# Designing a minibinder against 4-alpha-glucanotransferase

The target is a bacterial 4-alpha-glucanotransferase, an enzyme that transfers segments of glucose chains, and the sequence here may be only one domain of it.

Target sequence: MDEFKDLPIIAEDLGEITPDVIDMRDSFDFPGMKIFQFAFSATPADPFLPHNYTQNCVAYTGTPDNDTVIGWYRSAPENEKDFCRRYMARSGDDVAWDMIRAVWGSVAMFSICPTQDLLNLDTEARMNYPGRPAGNWSWRVLPEQLQPWVADRLKELNHLYSRD

Starting minibinder, 88 residues: GLSEEEAARLLARIARRLFSDDDDQESEASAPLVASARRSDGVFMFVAVPRYDDDGESRRSIIVDVYDKDGKLKKRYTFDDEDLSSSQ

Predicted starting complex, target first:
């Protein structure tokens, strides 16, 4: 699967984000997608690890084609889980928010997470299974699920990491 | 850095590309992605809203809601397929 999954028209593919970057990007495939949940299957040099990011990228905990972070963590081989815990210096008990924090704290110009990861949901809330013929694209968030504590945690992360 | 509207449009373009399925017919219940731009004053959320005109032709719009630091809705952007056309 290609990096950044068929999205060659994303405006930041030319390096730096400026008011006119959107108009300049249409000549290149965009290689700037960084998917954190893919980062633990290799070495600390892996380009999906936040310490290896550049500013000119879009960083994700995962995409709709991926499992939720919790789903990934529960099914991952132990060596990947161990790397994940050591990398973040966390127990893994709150792994989705630990990964959200790492992505939000990175140098990436734009940070994204699926709503499922904000809600600590497991594989039952996965949006898409590439190659599966049915049952995809069906998960929906209900307004009552977006509780104030979710907003409060995001506010704190934005405060801690966006004031530079 | 990006202005608020530029960041919202970027999220909408990303979301359109990431969500290739057109069965999102429940407009107000879907907010599948949350984003923040560095130096942003807010959190960006997106809602895919399928729409149909009188001819039965499907038009999908993407709504990006921006919430301020107090968690209050600050601005709602709506982007139609024309606004985000990849054929451009």
């Amino acid at each position: 699967m290609d990096e950044f999954k068929d999205l060659p028209i994303i405006a930041e593919d030319l390096g730096e984000i400026t008011p006119d970057v959107i108009d300049m990007r249409d000549s290149f495939d965009f290689p700037g997608m960084k998917i954190f949940q893919f980062a633990f299957s290799a070495t600390p040099a892996d380009p999906f690890l936040p310490h290896n990011y550049t500013q000119n990228c879009v960083a994700y905990t995962g995409t709709p084609d991926n499992d939720t972070v919790i789903g990934w963590y529960r099914s991952a081989p132990e060596n990947e889980k161990d790397f994940c815990r050591r990398y973040m210096a966390r127990s893994g008990d709150d792994v989705a928010w630990d990964m959200i924090r790492a992505v939000w704290g990175s140098v990436a110009m734009f940070s994204i997470c699926p709503t499922q990861d904000l809600l600590n949901l497991d594989t039952e809330a996965r949006m898409n299974y590439p190659g599966r013929p049915a049952g995809n694209w069906s998960w929906r968030v209900l307004p009552e699920q977006l509780q104030p504590w979710v907003a409060d945690r995001l506010k704190e992360l934005n405060h801690l990491y966006s004031r530079d | 850095g990006l202005s608020e509207e530029e960041a919202a449009r970027l999220l909408a373009r990303i979301a359109r590309r990431l969500f290739s399925d057109d069965d999102d017919q429940e407009s107000e219940a879907s907010a599948p992605l949350v984003a923040s731009a560095r130096r942003s004053d807010g959190v960006f959320m997106f809602v895919a809203v399928p729409r149909y005109d009188d001819d039965g032709e499907s038009r999908r719009s993407i709504i990006v809601d921006v919430y301020d630091k107090d968690g209050k809705l600050k601005k709602r952007y709506t982007f139609d397929d024309e606004d985000l056309s990849s054929s451009q």

The site centres on a target strand running from F110 to P114. The binder's first strand pairs with it through backbone hydrogen bonds, while the binder's first helix covers the hydrophobic target residues V58, Y60, F110 and I112 and reaches toward target P64 and W137. Just past the strand, binder R38 meets the target loop from S106 to M109.

All structures and outcomes here are computed predictions, not experimental measurements. Each design adds mutations to the current lead, initially the starting binder, and mutated residues always belong to the binder.

## The helix and the first strand

The first design combines L18->S and D24->L. L18 rests against target T63 and P64, while D24 has no stable contact. Relative to the current lead, the pair is predicted to be detrimental to binding. Serine only grazes target D65 and W137, and L24 finds no partner. The likely cost is the lost hydrophobic cover over target P64.

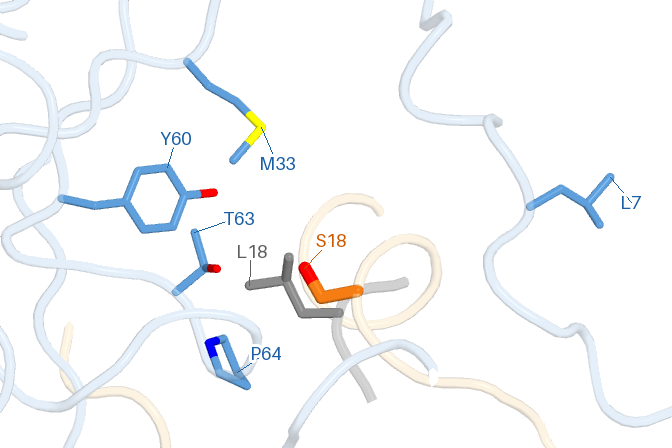
L18->S near target Y60, T63 and P64, with the old side chain gray, the new one orange and target residues blue. These views use one predicted model apiece and draw its polar contacts as dashes; only those that persist from model to model count as bonds in the text.

Next come L11->M and F19->R, where L11 touches target F110 and F19 lies against target P64 and W137. Predicted affinity declines from the current lead. The binder shifts, and M11 adds target I112, but R19 keeps only W137. A flexible, charged side chain may be a poor substitute for an aromatic ring beside proline.

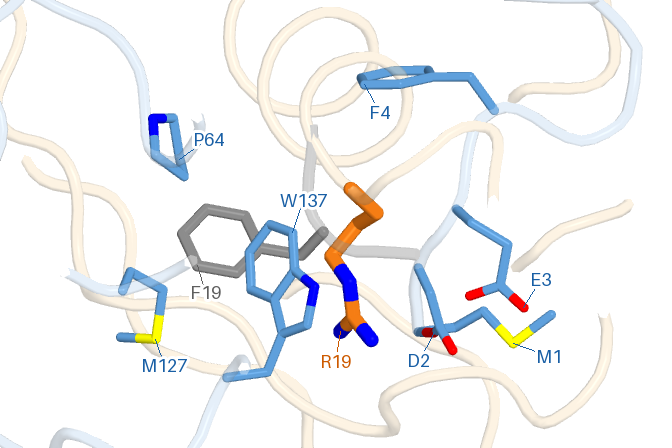
F19->R near target P64, M127 and W137.

Consider A29->R with A35->T. A29 brushes target R140, and A35, in the strand, sits against target F110 and I112. Predicted affinity is greatly lowered. R29 leans on target R140, while T35 loses F110 and hydrogen-bonds to the target S111 backbone. The binder moves, and its R38 loses its hydrogen bonds to target S106, M109 and Y161. Threonine may be too bulky here.

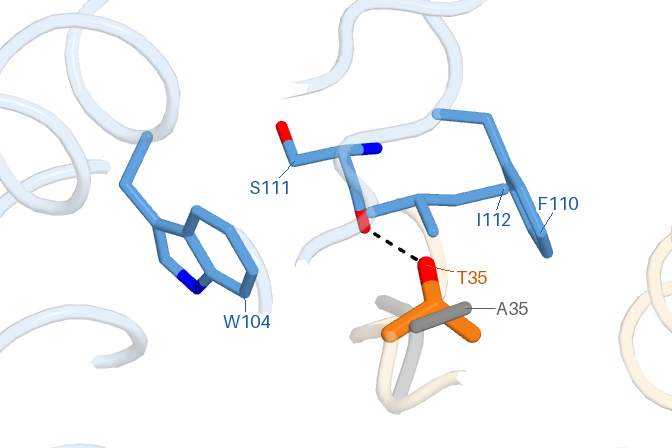
A35->T near target F110, S111 and I112.

The next design makes D22->A and P32->Q. D22 has no lasting contact, and P32 shares a backbone hydrogen bond with target T115. In the prediction, the pair appears beneficial to binding, and it enters the current lead. In an adjusted pose, A22 settles against target W137, while Q32 bonds further with T115 and touches target V141. Alanine plausibly suits the tryptophan better than a charge does, and replacing proline frees a backbone NH. Either could explain the gain.

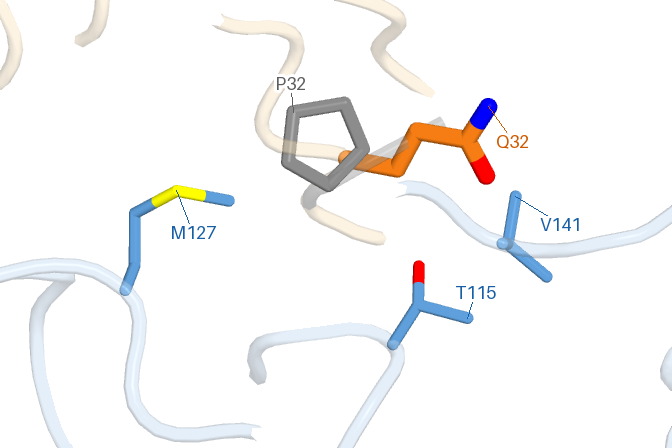
P32->Q near target T115, M127 and V141.

## The paired strand and its neighbours

I14->V, L18->V and R38->H arrive together. I14 covers target V58 and Y60, L18 covers target T63 and P64, and R38 lies along target V107 to M109, hydrogen-bonding to the S106 and M109 backbones. The set is predicted to be highly detrimental relative to the current lead. V14 trades target V58 for F30, V18 trades T63 for Y60, and H38 retains only M109. All three side chains are shorter, so lost reach is a plausible cause.

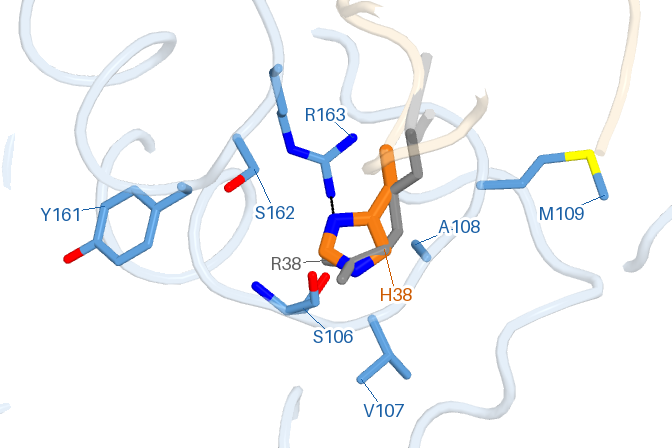
R38->H beside target S106 to M109 and R163.

Now take A29->P and L33->V. A29 touches target W137, and L33 spans target I112 and P114. Predicted affinity shows no real departure from the current lead, which is retained. P29 makes no persistent contact and V33 keeps only I112, while binder L18 picks up target Y60. The lost contacts seem dispensable in this setting.

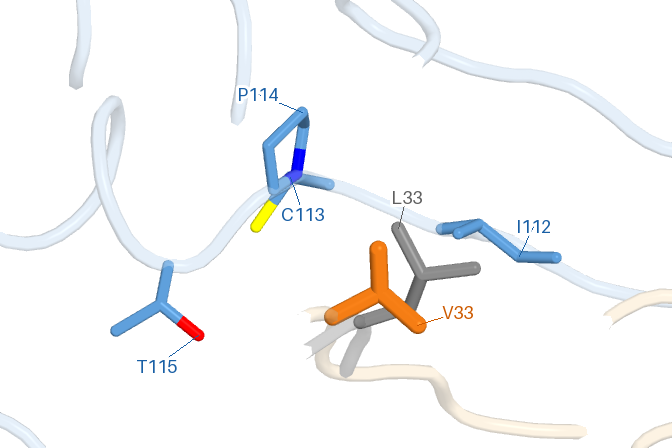
L33->V near target I112 and P114.

Consider R17->E, Q25->L and S36->Y. R17 lies on target F30, Q25 touches target W137, and S36 hydrogen-bonds to target W104, S111, N158 and R163. Predicted affinity is lowered. E17 and L25 lose their partners. Y36 reaches target L154 but gives up the hydrogen bonds to W104 and R163, and binder R38 loses its bond to target S106. The ring may crowd a spot suited to a small hydroxyl.

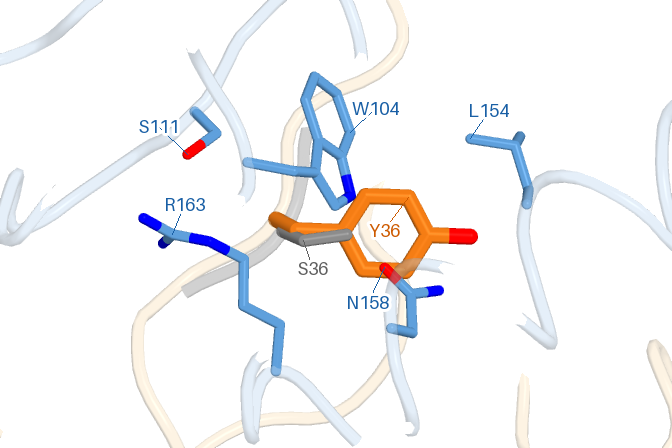
S36->Y among target W104, L154, N158 and R163.

The following design carries L2->I, V34->E and A35->V. L2 touches target F110, V34 pairs with the target C113 backbone and touches L118, and A35 faces target I112. The combination appears severely detrimental to predicted binding. The binder shifts, I2 loses contact, and E34 merely skims target T115, although V35 keeps I112. Binder I14 also leaves target V58 and Y60. A charge at a hydrophobic position, with extra bulk next door, probably disrupts strand pairing.

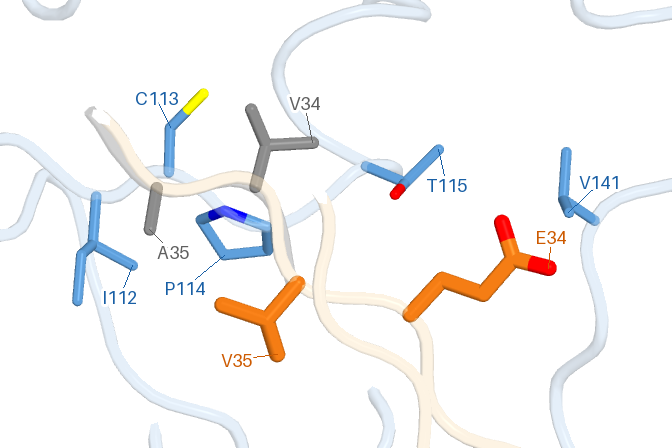
V34->E and A35->V near target I112 to T115, with the old binder overlaid on the new pose.

R17->E returns with L18->I and D21->L. The original residues touch target F30, target T63 and P64, and target W137, respectively. These mutations are predicted to be detrimental relative to the current lead. In a shifted pose, E17 meets target P8, I18 touches P64 and W137, and L21 grazes target D65. Binder F19 loses both P64 and W137, suggesting that the helix end no longer seats as well.

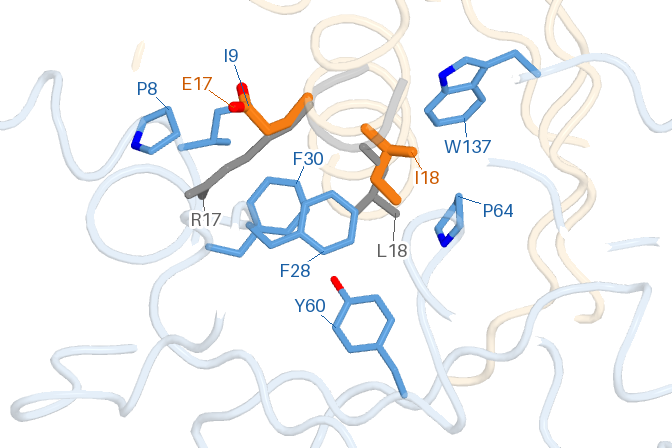
L18->I and R17->E near target P8, F30, P64 and W137.

Next are A35->L and R38->D. A35 sits on target I112, and R38 holds the target loop from S106 to M109, despite lying near the like-charged target R163. Predicted affinity declines steeply from the current lead. The binder moves, L35 switches to target F110, and D38 scarcely reaches R163. Binder S36 loses hydrogen bonds to target W104, S111 and N158. An opposite charge apparently cannot make up for the lost loop contacts and the added bulk at 35.

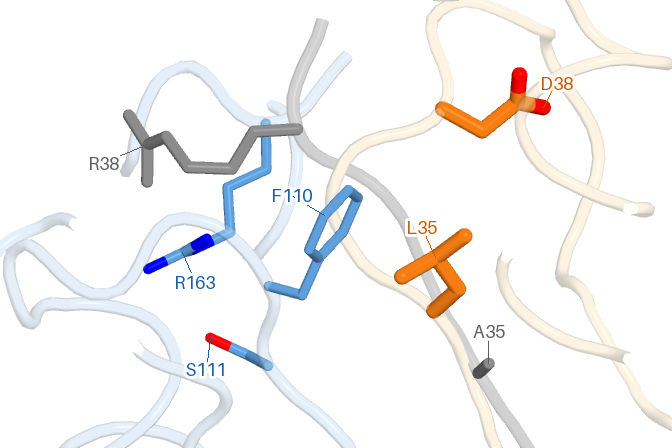
R38->D and A35->L near target F110, S111 and R163, with the old binder overlaid on the new pose.

Consider Q25->P, R38->F and K69->E. Q25 touches target W137, R38 grips the same target loop, and K69 lightly contacts target K155 and D164. Predicted affinity is lowered. P25 loses contact, and E69 puts a negative charge beside target D164. F38 lies against target V107, M109, S162 and R163, but the hydrogen bonds to S106 and M109 disappear. Packing alone seems not to replace them, though charge repulsion may also contribute.

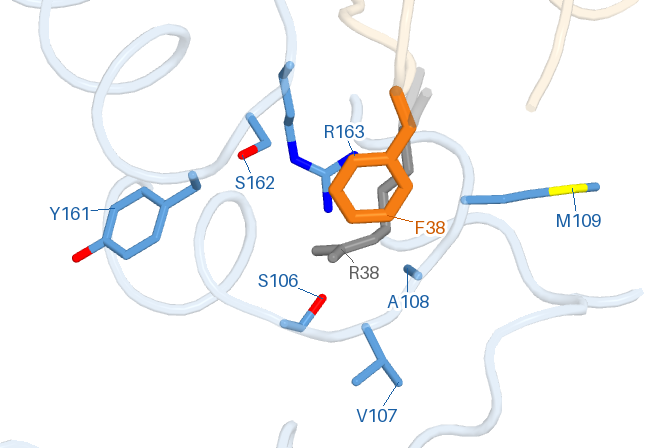
R38->F among target V107, M109, S162 and R163.

## The patch around target F110

This design has L2->M, A7->M and Q25->H. L2 and A7 both touch target F110, and Q25 touches target W137. The set appears inconsequential for predicted binding and is not carried forward. M7 stays on F110, M2 brushes target M109, and H25 has no stable partner. This edge of the interface seems tolerant of side-chain size.

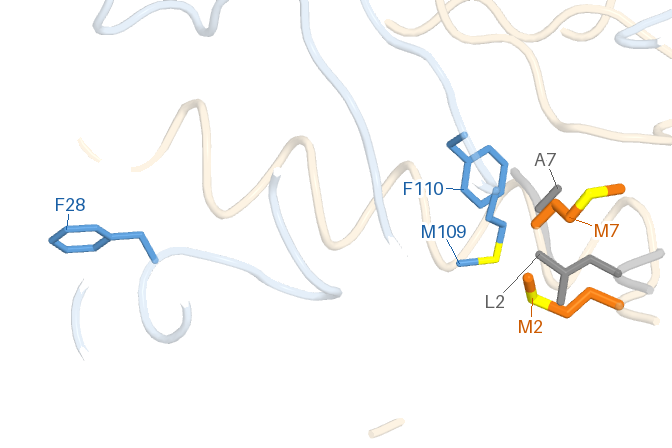
L2->M and A7->M near target M109 and F110.

Then come L10->M and A29->I, where L10 rests on target F110 and A29 on target W137. The pair is predicted to be neutral relative to the current lead, which stays in place. M10 spreads over target P31, M109 and F110, while I29 only skims W137 and R140. A broader footprint does not necessarily improve the prediction.

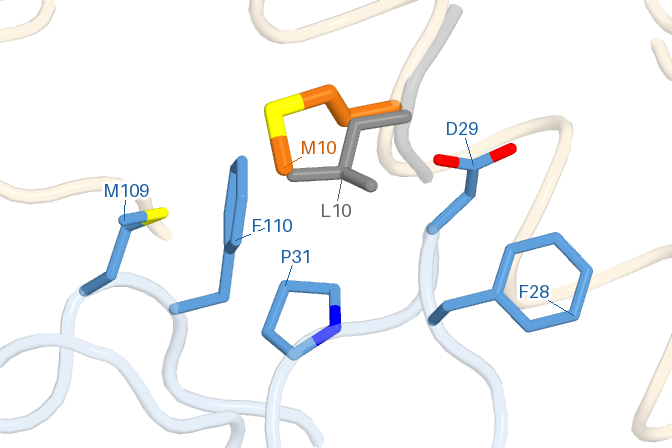
L10->M near target P31, M109 and F110.

A37->I, M45->I and D70->S follow. A37 touches target F110, M45 has no regular target contact, and D70 grazes target K155. Predicted affinity improves on the current lead, and all three are carried forward. I37 covers target M109 as well as F110, and in the shifted pose binder R38 regains a hydrogen bond to the target Y161 backbone. I45 and S70 add no contacts. Isoleucine, hydrophobic and well suited to strands, is the likeliest contributor, but position 37 is never tested alone.

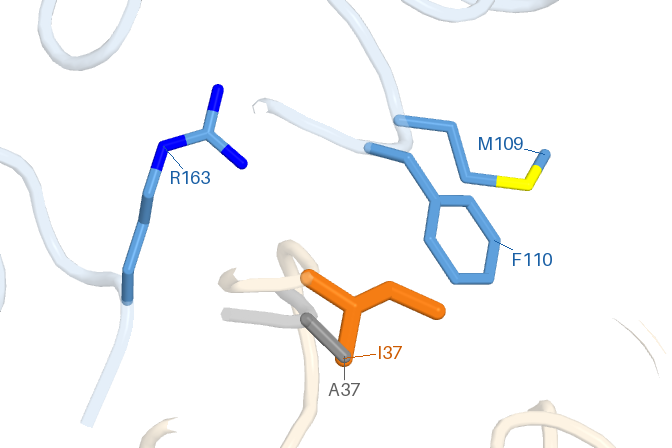
A37->I near target M109, F110 and R163.

## The helix end and the loops flanking the strand

Consider R17->V and A22->P. R17 lies against target I17 and F30, and A22 against target W137. Predicted affinity is sharply lowered. V17 touches target I10 instead, P22 loses W137, and binder I14 leaves target I112. Valine lacks arginine's reach and proline constrains the backbone, so both may unsettle this region.

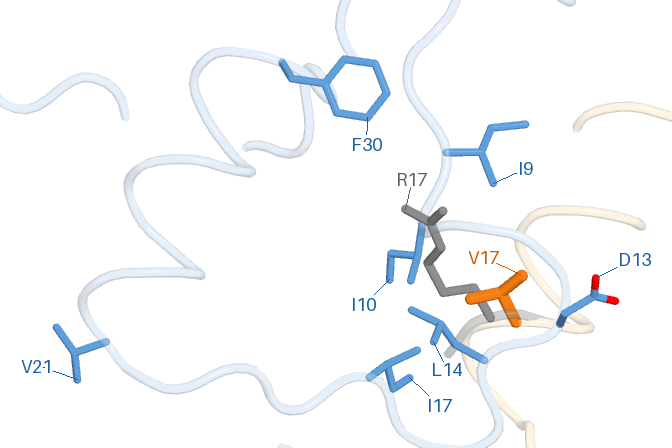
R17->V near target I10, I17 and F30.

A29->P and L33->V are tried again, now with Q25->T. In the current lead, Q25 and A29 have no consistent contacts, and L33 touches target I112. The combination appears detrimental to predicted binding. T25 reaches target W137, P29 brushes R140, and V33 keeps I112. The binder shifts, and its residues 30 to 32 lose hydrogen bonds to target V141, T115 and W139. Since the pair was neutral earlier, T25 or the changed background may be responsible.

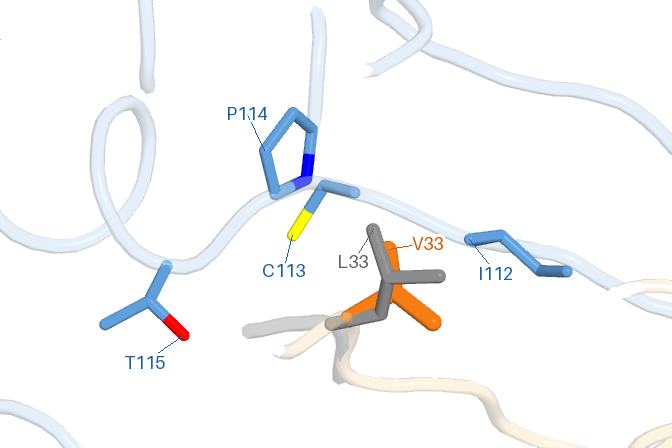
L33->V beside target I112 to T115.

Another design combines A29->P with R39->G and S40->V. None of the three original residues holds a stable target contact. Relative to the current lead, the set is predicted to be beneficial, and all three are kept. G39 forms a backbone hydrogen bond with target R163, V40 grazes that residue, and P29 remains unengaged. Binder S36 gains a side-chain hydrogen bond to R163, and binder R17 forms a salt bridge with target D29. Glycine may let the loop turn closer while removing a positive charge near R163.

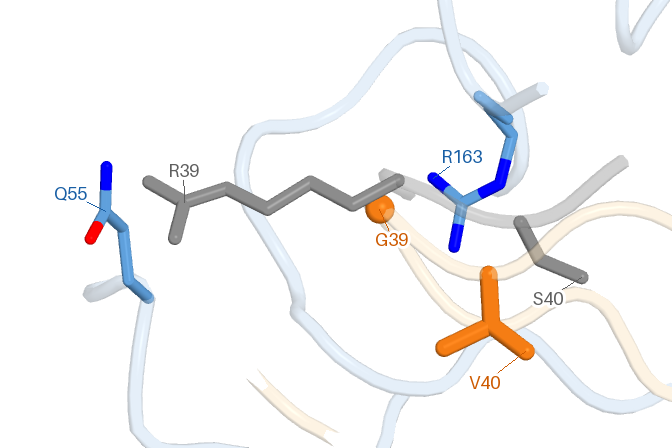
R39->G and S40->V near target Q55 and R163.

Now take R17->V, S36->Q and V40->D. R17 touches target F30 and pairs with target D29, S36 hydrogen-bonds to target S111, N158 and R163, and V40 brushes R163. Predicted affinity declines from the current lead. V17 barely reaches target L14, and D40 has no partner. Q36 keeps much of serine's network, but the binder shifts and its G39 loses the bond to R163. Losing that bond and the salt bridge plausibly explains the decline.

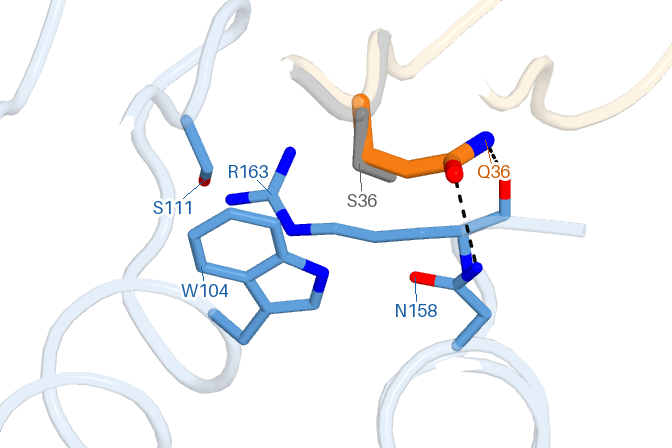
S36->Q among target W104, S111, N158 and R163.

## What this target wants from a binder

The best design overall carries D22->A, A29->P, P32->Q, A37->I, R39->G, S40->V, M45->I and D70->S. It is predicted to bind far better than the starting binder, with a confidently modelled interface.

Final sequence: GLSEEEAARLLARIARRLFSDADDQESEPSAQLVASIRGVDGVFIFVAVPRYDDDGESRRSIIVDVYDKSGKLKKRYTFDDEDLSSSQ

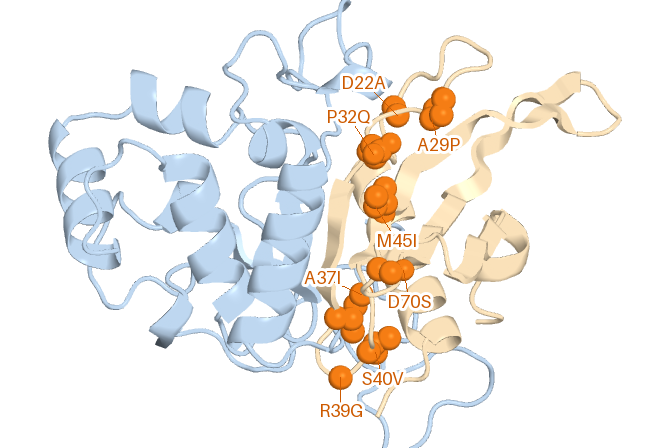
The final complex, with the target pale blue, the binder pale orange and side chains that differ from the start shown as orange spheres.

Because mutations always come in groups, advice on single positions is inference. The predictions favor an intact binder strand paired with target M109 to T115. Along it, they favor glutamine over proline at 32, a hydrophobic V34, a small A35, a compact hydrogen-bonding S36 and a larger hydrophobic I37. Beyond it, they favor the long R38 for bonding to the target backbone, and a flexible G39 beside target R163.

On the binder helix, the predictions favor hydrophobic residues at 10, 11 and 14 over the target F110 patch, R17 reaching target D29 and F30, and L18 and F19 around target P64. Just beyond the helix, A22 suits target W137. Binder positions 2, 7, 10 and 29 seem to tolerate some variety.

The predictions argue against enlarging binder A35 or S36, putting a charge at V34 or proline at 22, and replacing R17, L18 or R38 with the side chains tried here. New contacts seem to count for little when they come at the cost of the hydrogen bonds that hold the strand and its flanking loops in place.